# A Minibinder Along the Strand of a PDZ Domain

A lone tryptophan marks a β-strand of the target, a PDZ/DHR/GLGF domain protein from Geobacteraceae, and a 63-residue minibinder is designed against this surface. Nothing here comes from the bench: structures and effects on binding alike are a model's predictions.

Target: MKISLSLRQEQEAAVQGEVNGRICYDDQKTTLNLLGMTLTEVALDEERSRKLGSTQGVVVLVVDRDGDAYLGGVRNGDLVAEVNSTKITRLQVLRKVLREHDPHEPIFMFLLGGKGWRFVNLSFISSLP

Starting binder: GIEEIKEFLREVYRKLLKAGILNFSIEIKDVYGFFSEDPEVLKILLEIFMKEYKEVLAEARAQ

The two are predicted to dock like this:
């Protein structure tokens, strides 16, 4: 898995744009692609706002069934509350966390889904001996 | 208690790493049976989940 989030987003947006003509232009402003999941900012309903402590959050818009995020248990609609001990309420914060992340280390996410809270561990590259 | 959670997590993490499974999730309700919605408890669990994984991963890399 390459760590080239902006380049990856650009390439996928171009391909996706040909299939869904209006999406490719907007994805670079309002979404982030990470390990096969597409993340976006949303205004949260009352219940999730109370649980997160914020009126805005980052959610999984769609997840590629063949990607590492799906394999790790990420599903459409999951609310991303924390990544690597950083609270995530805006994509800008998440982009900074990912830009500073060592790609040889796992990404640890705290997600709220339909079955409750769970911890998700994802890796960019295999680091096992 | 908390020590039971840590030991459970270490056991799970060691099995996952031995099997080469690097992309996974652990549901709080499977590990923690009360007050999973309490923000203070969730913060503590998050720190434990991360710390225990980092320690087990370091053990695996040292071998």
């Amino acid at each position: 898995m390459k760590i080239s989030l902006s380049l990856r987003q650009e390439q996928e947006a171009a391909v996706q744009g040909e299939v869904n003509g209006r999406i490719c232009y907007d994805d670079q402003k309002t979404t982030l692609n990470l390990l096969g999941m597409t993340l976006t900012e949303v205004a949260l309903d009352e219940e999730r706002s109370r649980k997160l402590g914020s009126t805005q959050g980052v959610v999984v818009l769609v997840v590629d069934r063949d990607g590492d995020a799906y394999l790790g248990g990420v599903r459409n609609g999951d609310l991303v509350a924390e990544v690597n001990s950083t609270k995530i309420t805006r994509l800008q914060v998440l982009r900074k966390v990912l830009r500073e992340h060592d790609p040889h280390e796992p990404i640890f996410m705290f997600l709220l889904g339909g079955k409750g809270w769970r911890f998700v561990n994802l890796s960019f590259i295999s680091s096992l001996p | 208690g908390i020590e039971e959670i840590k030991e459970f997590l270490r056991e799970v993490y060691r099995k996952l790493l031995k099997a080469g499974i690097l992309n996974f999730s652990i549901e709080i309700k499977d590990v923690y049976g009360f007050f999973s919605e309490d923000p203070e408890v969730l913060k503590i669990l998050l720190e434990i989940f991360m710390k225990e994984y980092k320690e087990v991963l370091a053990e695996a890399r040292a071998q």

The binder's short strand pairs with target W117, F119 and N121, while its third helix lies across target P106, F108 and F110. Every substitution is in the binder, and each mutant is compared with the template, the best design so far.

## The paired strand and its flanking loops

F24V changes a strand residue that packs against target N121 and shares a backbone hydrogen bond with it. Predicted binding is far weaker, with no reliable placement of the binder. Valine suits strands, so the missing ring is the likelier cause.

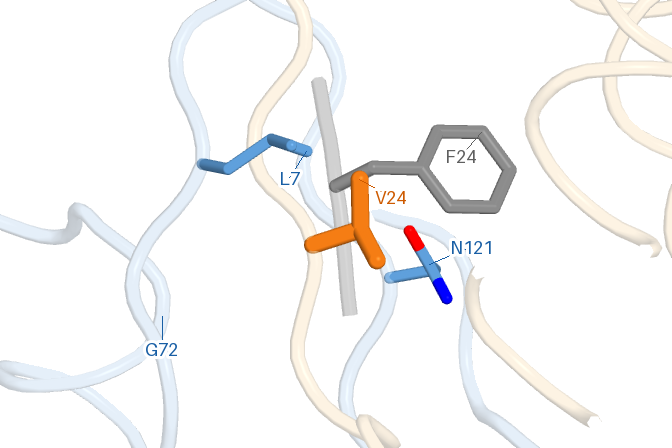
F24V near target L7, G72 and N121, with the old side chain gray, the new one orange and target residues blue. Here and below, any dashes link polar atoms that lie close in one sampled model; the text goes by what most predictions agree on, which may be fewer bonds.

The next mutant combines G20L, L22H and M50S. In the loop, G20 grazes target L128, and L22 bonds through its backbone to N121 while touching S123, S126 and L128; helical M50 rests on target S85 and F108. The modelled interface deteriorates sharply, leaving no dependable pose. Lost loop flexibility or lost hydrophobic packing could be responsible.

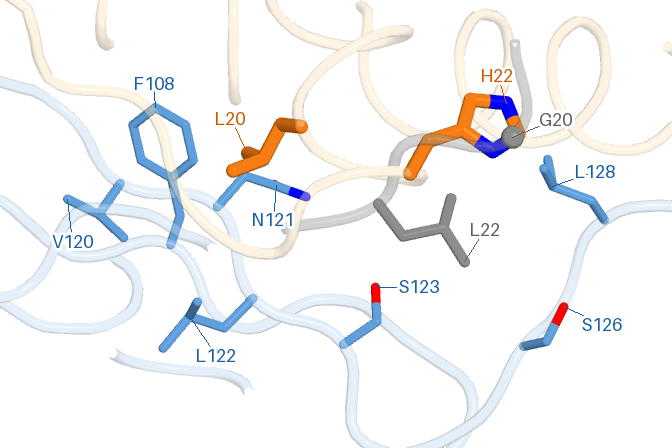
L22H and G20L overlaid on the template's pose, near target N121, S123, S126 and L128.

E37D shortens an acidic loop residue that has no lasting target contact. Predicted binding is essentially unchanged. The aspartate finds no steady partner either, and the template stays.

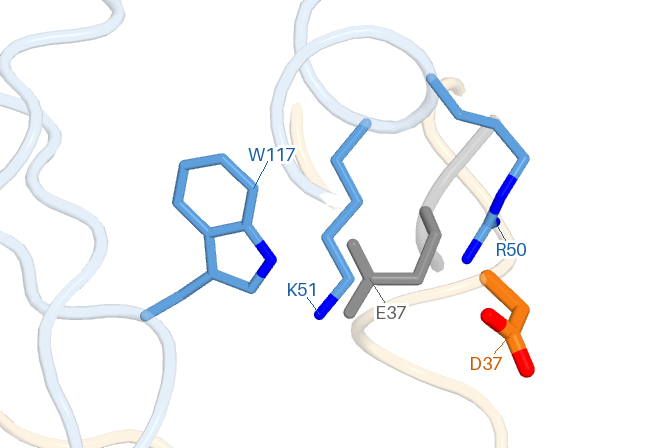
E37D near target R50, K51 and W117.

F24D and E37L replace the ring on target N121 and that same unengaged glutamate. The predicted loss is large, and the binder has no clear position. A charge replacing a packed ring is the natural suspect, though leucine may contribute.

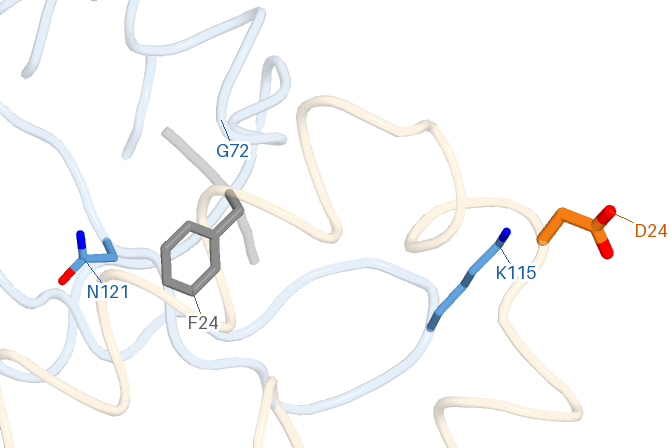
F24D overlaid on the template's pose, with target G72, K115 and N121.

Y13H, L17I and E27G arrive together. In the first helix, Y13 has no steady target contact and L17 touches target L128; on the strand, E27 lies against target R118. Predicted binding falls steeply, and no trustworthy complex forms. Glycine may loosen the strand, but the helix substitutions could also disturb the fold.

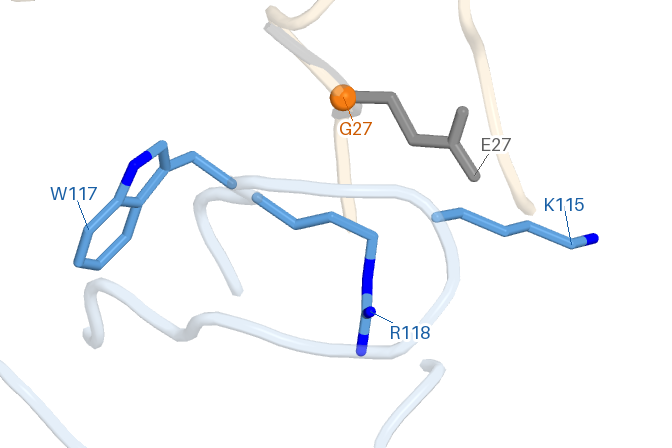
E27G beside target K115, W117 and R118.

## The helices and the strand between them

L17F, F35Y and F49M alter the contact with target L128, a loop residue without a steady partner, and a third-helix ring on target F119. The modelled interface improves, and all three enter the template. M49 still packs on F119, neither F17 nor Y35 holds a steady contact, and binder L22 leaves target S123. Flexible methionine may fit F119 more comfortably, but the contacts do not explain the gain.

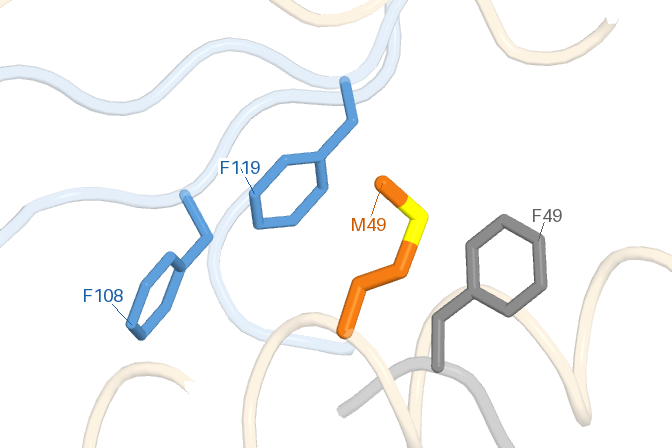
F49M with target F108 and F119.

E27T changes the neighbor of target R118, alongside D30E at a second-helix position with no stable contact. A large predicted loss follows. T27 still touches R118, E30 stays unengaged, and binder L22 regains target S123. Removing a negative charge beside arginine plausibly costs attraction, although E27T is not tested alone.

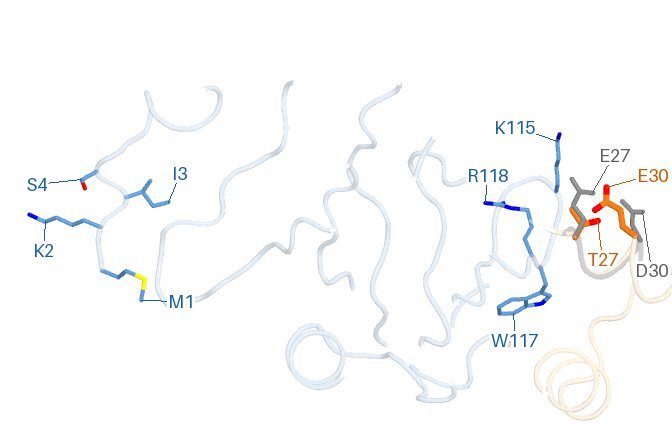
E27T and D30E near target K115, W117, R118 and the target's N-terminal residues.

Y13M replaces a first-helix tyrosine that only brushes target F119 in this template. Predicted binding is much weaker, and the pose becomes uncertain. So slight a contact hardly accounts for this; the ring may instead support the binder's own fold.

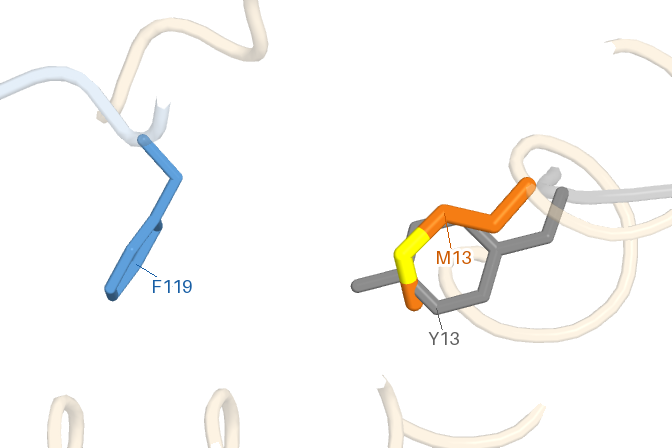
Y13M near target F119.

L22F, Y32D and M50F change the loop leucine on target N121 and S126, an unengaged second-helix tyrosine, and the methionine on target S85, F108 and F119. The modelled interface deteriorates badly, and the binder shifts.

F22 keeps the N121 backbone bond and spreads over target S123 and S126 through L128. F50 touches target N84, S85 and F108 but leaves F119, and D32 has no steady partner. New contacts form near the target's N-terminus, while binder S25 loses a bond to target G72 and binder K54 leaves F108. The bulkier rings may displace the binder, so added contacts need not mean a better fit.

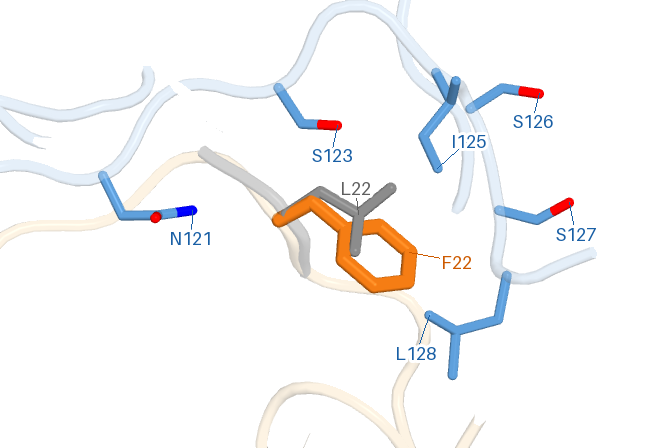
L22F with the old binder overlaid on the new pose, near target N121, S123, S126, S127 and L128.

## The strand and the loop leading into it

F24L and I26S alter two strand residues whose backbones pair with target N121 and F119. Predicted binding weakens greatly, with no settled pose. Both side chains lose bulk, which may leave the strand poorly supported.

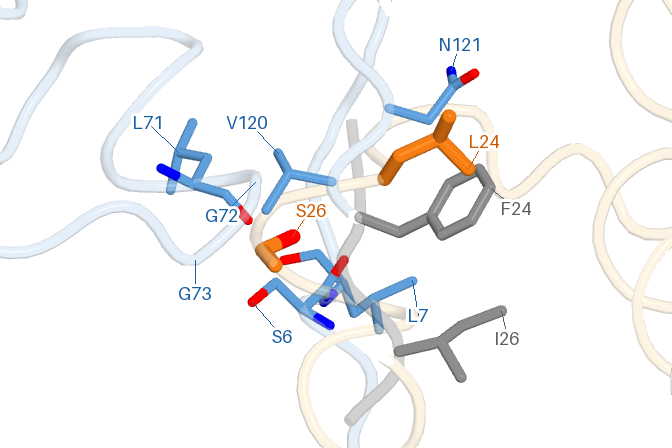
F24L and I26S overlaid on the template's pose, near target L71, G72, V120 and N121.

N23S accompanies I26Y. Loop residue N23 touches target D68 and L122 and bonds to the S123 backbone, while I26 pairs with target F119. The result is a heavy predicted loss and an unresolved placement. Serine may be too short to replace asparagine, or tyrosine too large for the strand's packing.

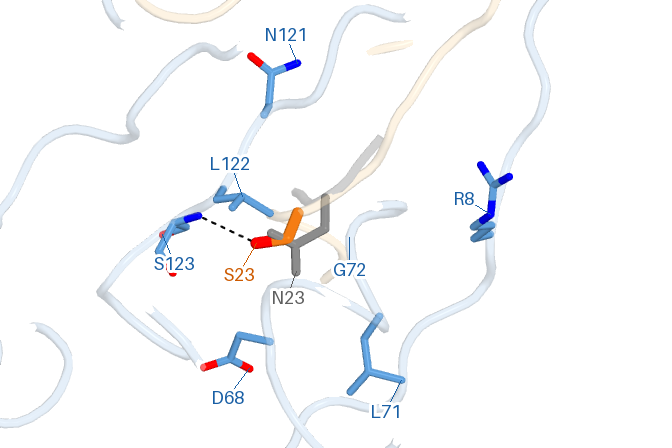
N23S among target D68, L122 and S123.

I21S and N23D change a loop isoleucine lacking steady target contact and the asparagine beside target D68, L122 and S123. The modelled interface deteriorates severely, and no convincing pose emerges. Aspartate cannot donate a side-chain hydrogen bond and may repel D68, though losing isoleucine could matter too.

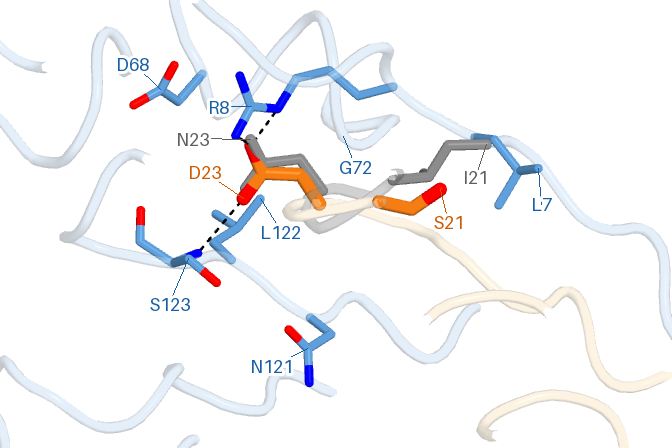
N23D and I21S near target D68, L122 and S123.

F24L now appears alone, replacing the ring against target N121. Predicted binding is far weaker, again without a reliable pose. This substitution is therefore enough to cause a loss like that of the double mutant. Hydrophobicity alone seems insufficient here; a broad, flat side chain probably matters.

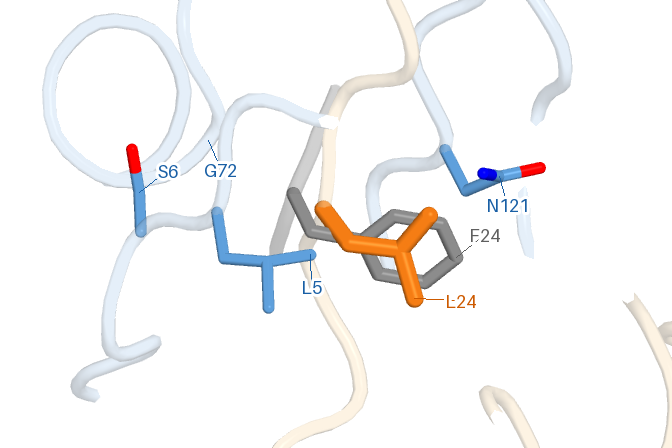
F24L near target L5, S6, G72 and N121.

## The third helix and the edges of the site

F8K, L22E and R61Y come together. F8, in the first helix, has no steady target contact, and L22 meets target N121 and S126. R61, ending the third helix, bonds to the target H104 backbone and forms a salt bridge with E105. The predicted loss is large, and the pose moves.

E22 keeps the N121 backbone bond and adds a bond to target S123, but K8 and Y61 are unengaged, and binder Y53 loses its bond to N121. Losing the arginine's anchor is a plausible cause, as is disrupting the binder's core with lysine.

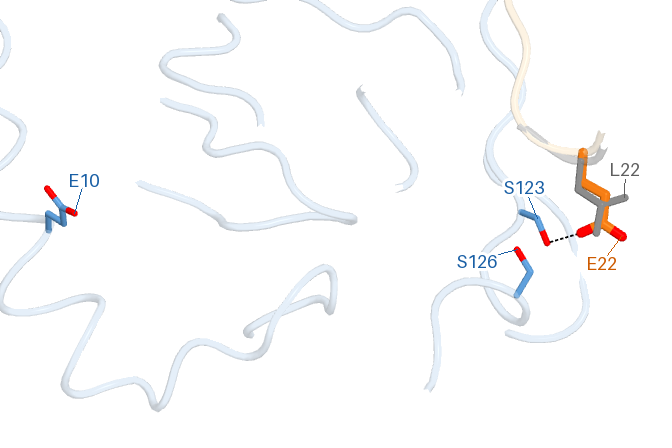
L22E with target E10, S123 and S126.

L46V shortens a third-helix residue resting on target F110. Predicted binding is stronger, and this mutant becomes the template. V46 touches both F110 and F119, and binder M50 reaches target N84. The smaller side chain may let the helix settle more snugly against these rings.

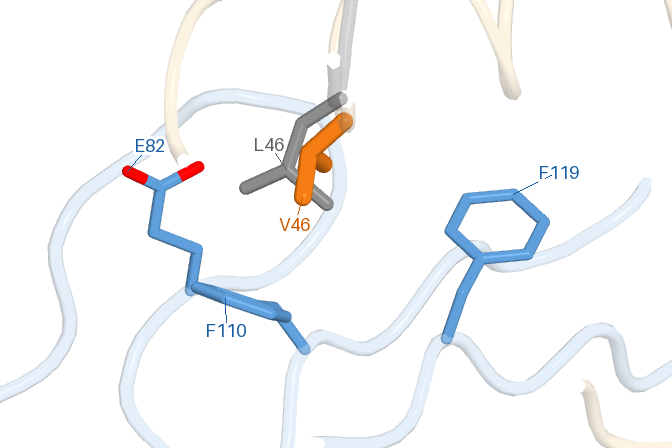
L46V with target E82, F110 and F119.

I26L changes the strand residue paired with target F119, and E37D returns at the unengaged loop position. There is a predicted gain, and both are carried forward. L26 retains the backbone pairing, while D37 forms a salt bridge with target K51 and a hydrogen bond with W117.

Binder Y35, I28 and L42 gain packing on target W117, R118 and F110, respectively, while V46 leaves F119 and M50 leaves N84. Since E37D alone made no real difference earlier, its new contacts may depend on L26 or on the substitutions adopted since.

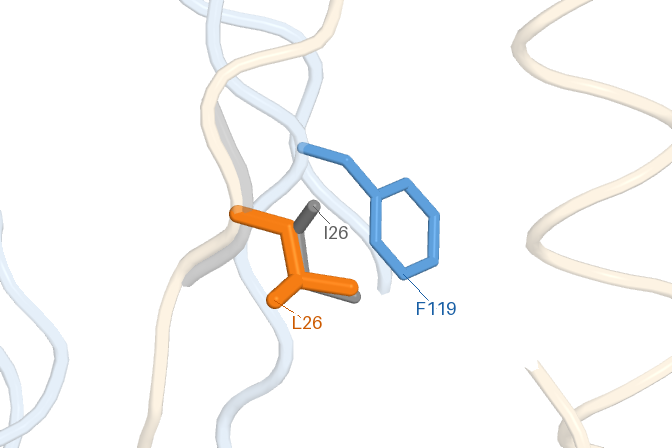
I26L beside target F119.

E27L, D37N and R61D alter three charged residues: E27 against target R118, D37 bonded to target K51 and W117, and R61 bonded to target H104, E105 and S127. Predicted binding drops sharply, leaving the pose undetermined. Two acids vanish beside basic partners and another appears near E105, so poorer charge matching is a likely reason.

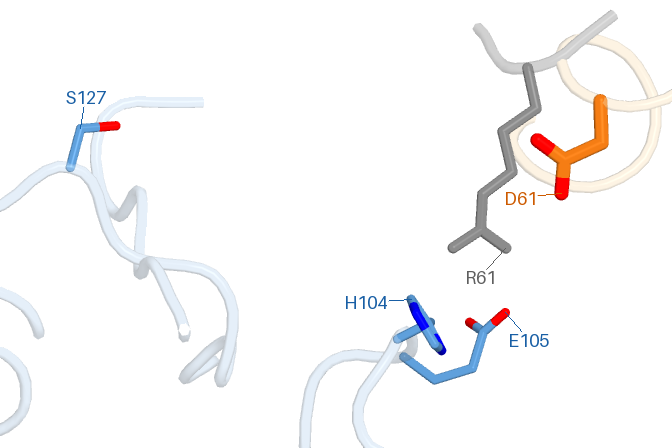
R61D near target H104, E105 and S127.

F24H replaces the ring on target N121, while A60M enlarges a third-helix residue that skims target L128. The modelled interface deteriorates, and the template stands. H24 preserves the packing and backbone bond with N121, and M60 still only skims L128.

Binder L22 gains target S127 and V46 regains F119, but the L22 bond to N121, the I28 contact with R118 and the salt bridge from binder K43 to target E82 disappear. Histidine preserves a pose where valine and leucine did not, suggesting that a flat ring helps, although either substitution could cause the loss.

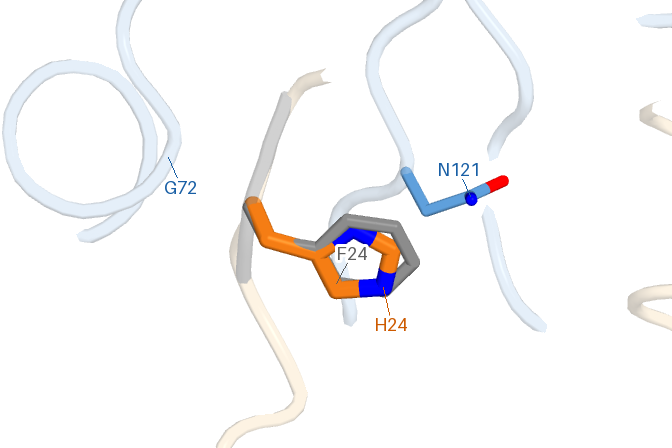
F24H beside target G72 and N121.

## What the target wants

The best design carries L17F, I26L, F35Y, E37D, L46V and F49M. Its predicted binding is far stronger than at the start, and its interface is modelled with confidence.

Final binder: GIEEIKEFLREVYRKLFKAGILNFSLEIKDVYGFYSDDPEVLKILVEIMMKEYKEVLAEARAQ

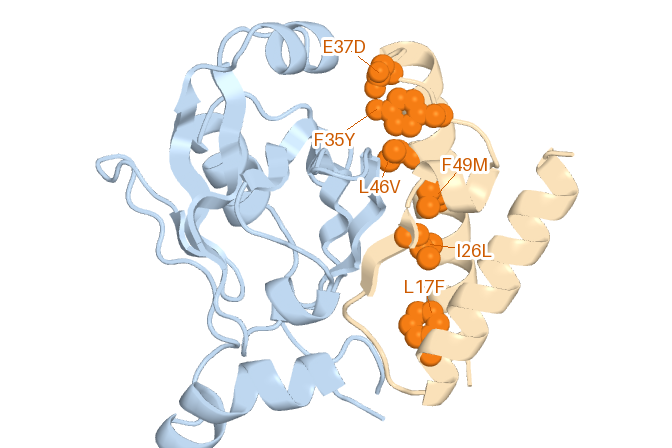
The final complex, with the target pale blue, the binder pale orange and side chains that differ from the start as orange spheres.

The predictions favor a binder strand, residues 24 to 28, whose backbone pairs with target N121, F119 and W117, with phenylalanine at 24 and an aliphatic residue such as leucine at 26. Beside it, they favor hydrophobic packing on target F108, F110 and F119 from binder L42, a compact V46, and M49 and M50. Binder Y53 and L57 extend this surface over target P106.

Around that core, the favored design keeps binder N23 near target D68 and S123, and matches charges: binder E27 with target R118, D37 with K51, K43 with E82, and R61 with E105. These preferences are less certain, resting on contacts and combined substitutions.

The clearest things to avoid are a non-aromatic residue at binder position 24 and trading Y13 for methionine, even though that tyrosine scarcely meets the target. Mutants that replace L22, remove matched charges, or put serine or tyrosine at 26 also fare poorly in the predictions, always alongside other substitutions.